# Designing a minibinder against an ImmA/IrrE family metallo-endopeptidase

An arginine on one of the target's helices stood out at this site: the starting minibinder packed against it, hydrogen-bonded to it through its backbone and paired it with a glutamate. The target was an ImmA/IrrE family metallo-endopeptidase from Actinomycetes.

Target sequence: MTLDELVAHAEEQGLRVVWRDLGRRSGELTRAGLVVVNHRKSTLTQRITIAHEVGHHWHGHDWTRAHDVERDERQADLYAARLLIDPHAMERAAAVVGCHPGAIARELGVTTHLVTLWLEQPQPSTRCGLIA

Starting binder, 93 residues: SKNVYPPINTSLFDYGLSLDNVTLESLEEVVEIMDLSGIEKELGVSYDDLVDISVKNPVITKDEVTFDATRIYEDDDGEEIIVHLNIVLRKVQ

All structures and binding outcomes here came from computational prediction, and none was measured. Each mutant was compared with the parent sequence, meaning the best design up to that point, and every swap was made in the binder.

1. With D48->H, in a binder loop, predicted binding was improved. The aspartate had hydrogen-bonded to target H52 but sat near the acidic target residues E53 and E73. Histidine packed against H52 instead, and probably helped by relieving the charge repulsion. Although binder D35 lost its hydrogen bond to target H113, this mutant became the parent sequence.

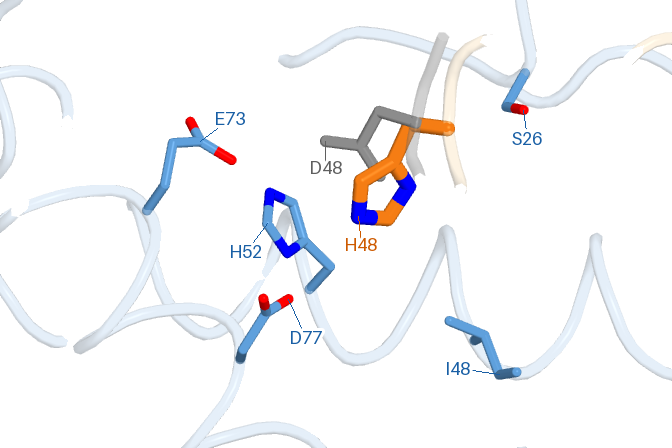
D48->H, with the old side chain in gray, the new one in orange, and target residues including H52, E73 and D77 in blue. Only one of the repeated predictions is pictured each time, with dashes for its possible hydrogen bonds; the text goes by what most predictions agree on, which may be fewer bonds.

2. Combining G16->W in a loop with V51->Q in strand 3 greatly reduced predicted binding. The glycine's backbone had hydrogen-bonded to target R106, whereas tryptophan made no lasting contact, and its neighbours Y15 and L17 also let go of R106. Q51 stayed against target R24 and added a hydrogen bond to its backbone. The bulky tryptophan may have distorted the loop, though neither swap was tested alone.

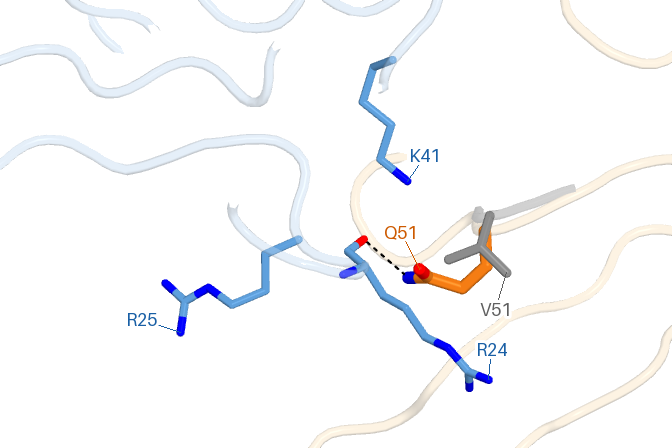
V51->Q beside target R24, R25 and K41.

3. The predicted effect of the loop swap Y15->L was negative. Like tyrosine, leucine rested on target G102 and made a backbone hydrogen bond to target R106. Nearby, binder F13 gained packing against target H100, but binder D14 lost its backbone bond to G102. The aromatic ring may have helped hold the loop in register.

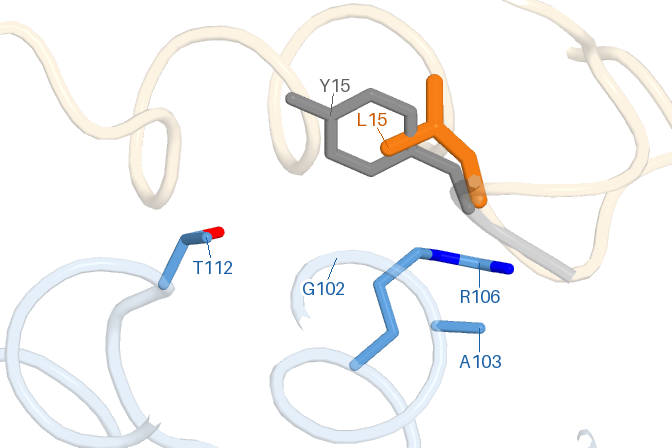
Y15->L with target G102, A103, R106 and T112.

4. S37->L and K41->A, both in the binder's helix 2, had a strongly negative predicted effect. In the parent sequence, the serine only grazed target H113 and the lysine only grazed target E70. The mutant could not be placed on the target with confidence, so its contacts offered no explanation.

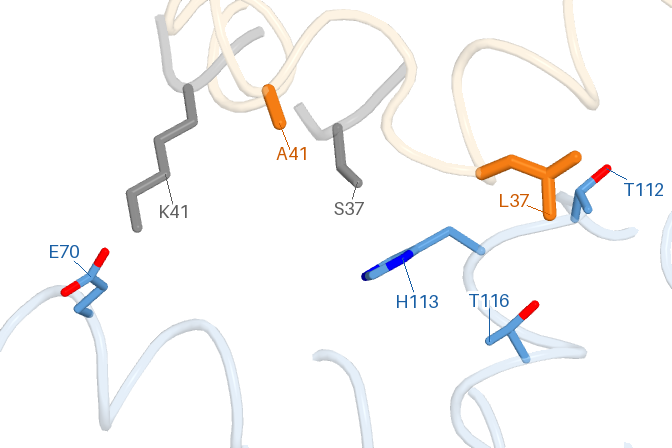
S37->L and K41->A laid onto the parent sequence's pose, near target E70, T112, H113 and T116.

5. Predicted binding was reduced by I33->L in helix 1. Isoleucine had nestled against target A105 and R106 while its backbone hydrogen-bonded to target T112. Leucine kept all of this and also reached target L44 and T111. The contacts did not explain the loss, a reminder that touching more residues need not mean fitting better.

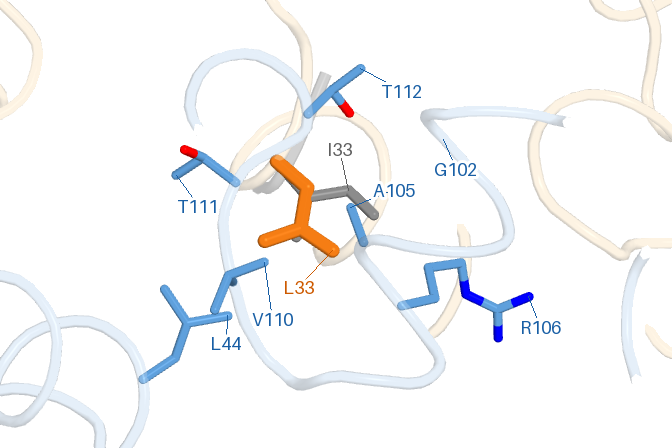
I33->L among target L44, A105, R106, T111 and T112.

6. The loop swap D14->N left predicted binding essentially unchanged. Both residues formed backbone-to-backbone hydrogen bonds with target G102 and A103. Such bonds need no side-chain charge, which may be why the similarly shaped amide was tolerated. The parent sequence kept D14.

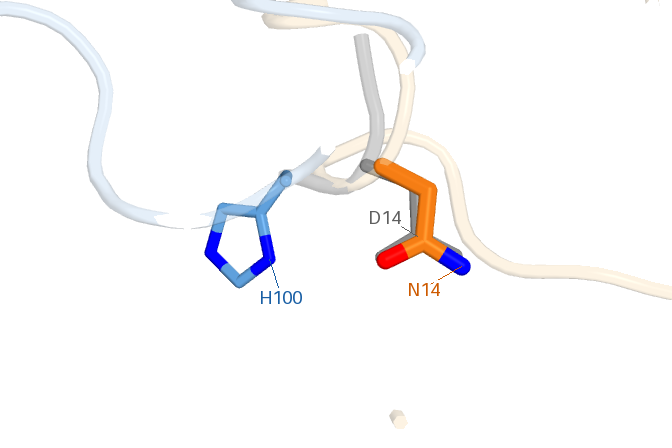
D14->N next to target H100.

7. Together, F13->H in a loop and V51->I in strand 3 had a roughly neutral predicted effect. Histidine, like phenylalanine, only brushed target H100 and A103. Isoleucine preserved the packing against target R24 and added a backbone hydrogen bond to target K41, while binder D52 gained a salt bridge to R24. Despite these additions, neither swap was carried forward.

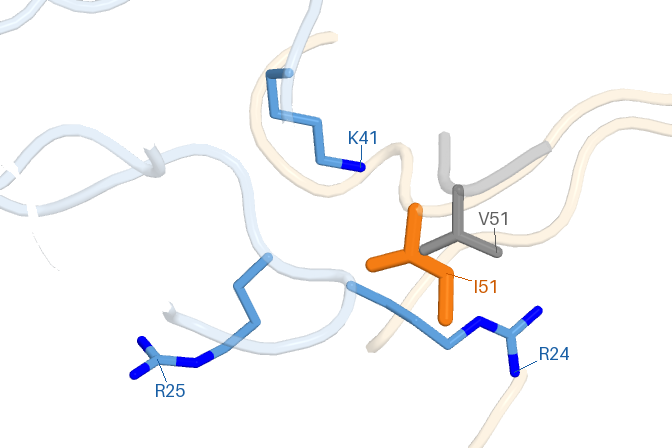
V51->I beside target R24, R25 and K41.

8. When E32->D in helix 1 was paired with the reversion H48->D, predicted binding was sharply reduced. E32 had hydrogen-bonded to target S42 and leaned on target L44, and H48 had packed against target H52. No reliable binding arrangement emerged for the mutant. Because the starting design had formed an interface with D48, the shorter acid at position 32 probably contributed, alone or in combination.

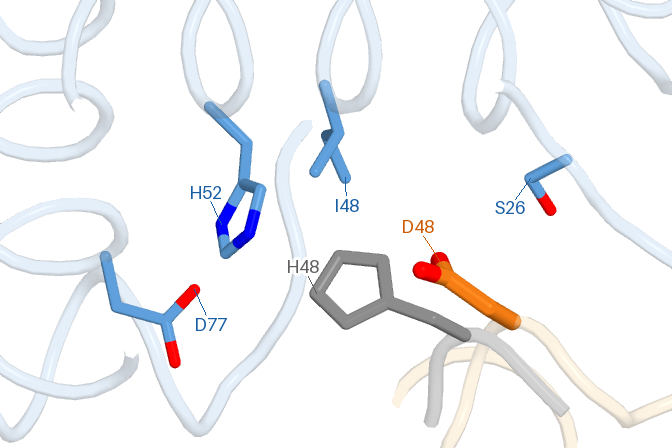
H48->D with target S26, I48, H52 and D77.

9. The mutant carrying I33->V in helix 1 and E80->R in strand 5 showed greatly reduced predicted binding. The smaller valine kept its contacts with target A105 and T112 but no longer packed against target R106, with which binder G16 and E29 also lost contacts. At position 80, a salt bridge to target R24 gave way to arginine lying against arginine. Both looser packing and charge repulsion were plausible causes.

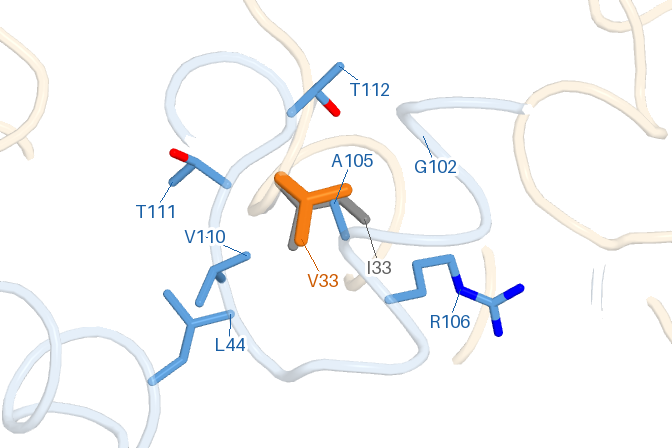
I33->V among target A105, R106, T111 and T112.

10. On its own, E80->H reduced predicted binding. The glutamate's salt bridge to target R24 was replaced by a glancing contact, and new packing of binder I33 against target T111 did not compensate. A mostly neutral histidine was presumably a poorer partner for arginine than a carboxylate.

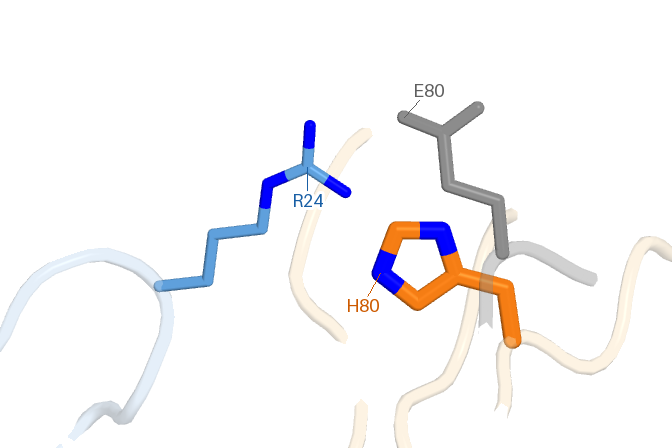
E80->H opposite target R24.

11. For Y15->H, the predicted effect was negative. The backbone hydrogen bond to target R106 survived, but the packing against target G102 disappeared. Taken with the leucine mutant, this suggested that tyrosine's larger ring suited the flat surface that a glycine leaves exposed on a helix.

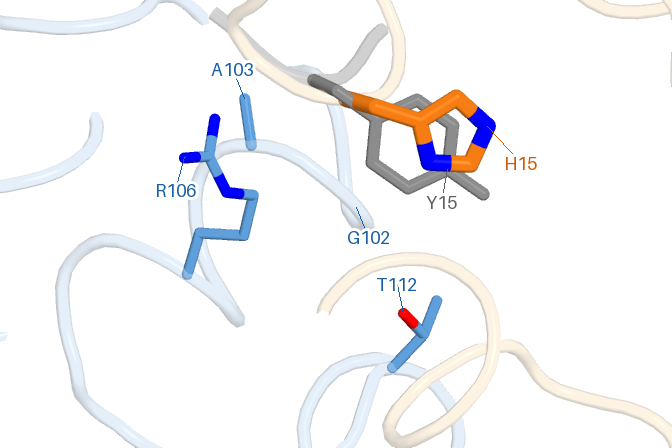
Y15->H with target G102, A103, R106 and T112.

12. F13->A improved predicted binding. Alanine made only the same faint contact with target H100 and A103 as phenylalanine had, but elsewhere binder D35 recovered its hydrogen bond to target H113. Removing a large, little-used ring may have let the binder settle, though the local contacts showed no cause. This mutant, with A13 and H48, became the parent sequence.

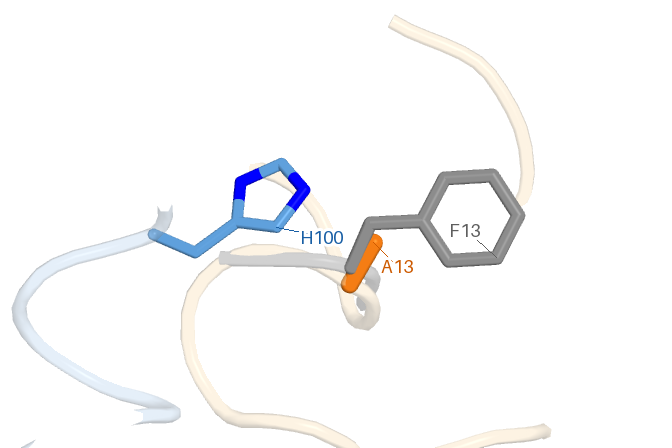
F13->A next to target H100.

13. Predicted binding was reduced after the loop swap D35->T. Aspartate had packed against target T112 and H113 and hydrogen-bonded to the histidine. Threonine was left with a hydrogen bond to the H113 backbone. Its branched, neutral side chain apparently matched this polar patch less well.

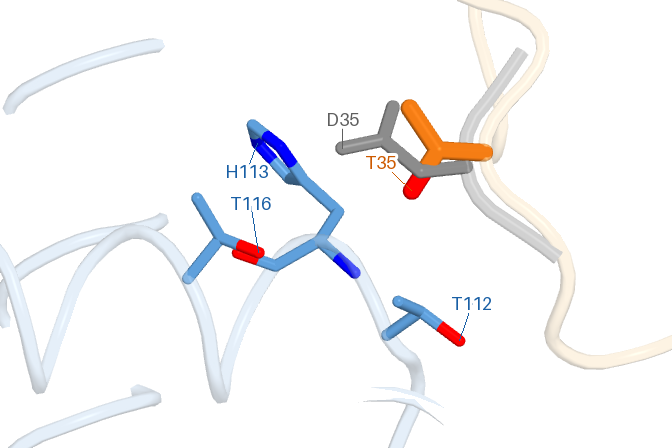
D35->T beside target T112, H113 and T116.

14. With A13->G in the loop and E74->Q in strand 4, predicted binding was about unchanged. Glycine skimmed target H100 and A103 as alanine had, and position 74 went from no persistent contact to a slight one with target R25. Both positions seemed peripheral in this comparison, and the parent sequence was retained.

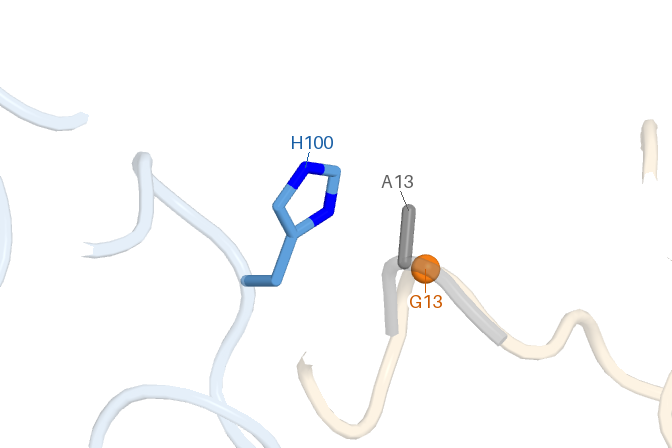
A13->G next to target H100.

15. Pairing E74->Q with E80->K had a negative predicted effect. Q74 packed against target R24, but lysine put a positive charge where E80 had formed a salt bridge with that arginine. Binder H48 also lost a hydrogen bond to target D77. Since E74->Q had been tolerated in the previous mutant and E80->H had hurt alone, the charge reversal was the likelier cause.

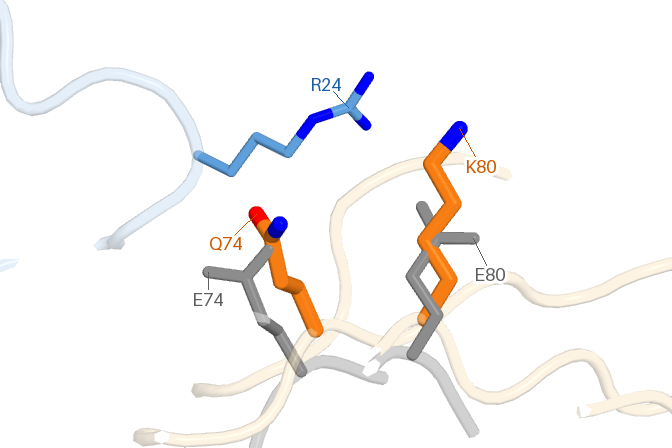
E80->K and E74->Q around target R24.

16. E32->L in helix 1 and K62->E in a loop together had a positive predicted effect. Leucine gave up the glutamate's hydrogen bond to target S42 and its packing against target L44, making only light contact with those residues and target T45. Position 62 had no stable target contact before or after. The contacts did not account for the gain, and neither swap could be credited alone. Both were kept.

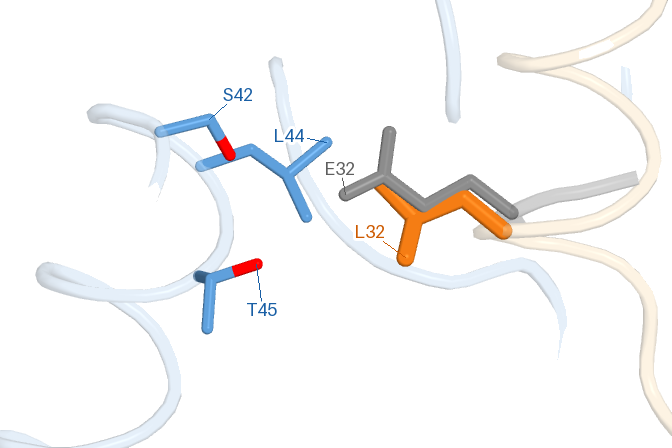
E32->L near target S42, L44 and T45.

The best design carried F13->A, E32->L, D48->H and K62->E. Its predicted binding was greatly improved over the start, and its interface was modelled with confidence.

Final sequence: SKNVYPPINTSLADYGLSLDNVTLESLEEVVLIMDLSGIEKELGVSYHDLVDISVKNPVITEDEVTFDATRIYEDDDGEEIIVHLNIVLRKVQ

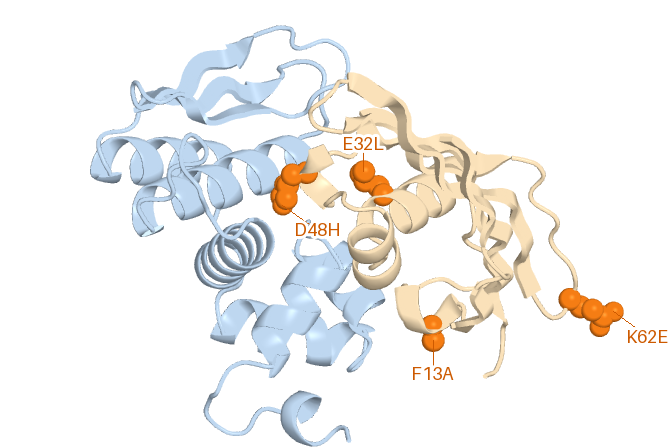
The final complex, with the target in pale blue, the binder in pale orange and the side chains that differ from the start as orange spheres.

Overall, the predictions favored a binder that surrounded target R106, using backbone hydrogen bonds from Y15 and G16, packing from L17 and I33, and a salt bridge from E29. Tyrosine was preferred to leucine or histidine at binder position 15, and isoleucine fared best at 33. Position 14 bonded to target G102 and A103 through its backbone and accepted an acid or an amide, while aspartate at 35 suited target T112 and H113.

Elsewhere, the predictions favored matching the local charge. In the final model, binder E74 and E80 formed salt bridges with target R24, binder V51 packed against it, and binder K41 paired with target E70. Histidine at binder position 48 hydrogen-bonded to target H52 and D77. A small residue sufficed at 13, and leucine at 32 was favored in company with glutamate at 62. The predictions argued against an acid at 48 and against giving up the acid at 80. Less certainly, since these swaps came in pairs, they also disfavored bulk at 16, aspartate at 32, and replacing binder S37 and K41 with nonpolar residues.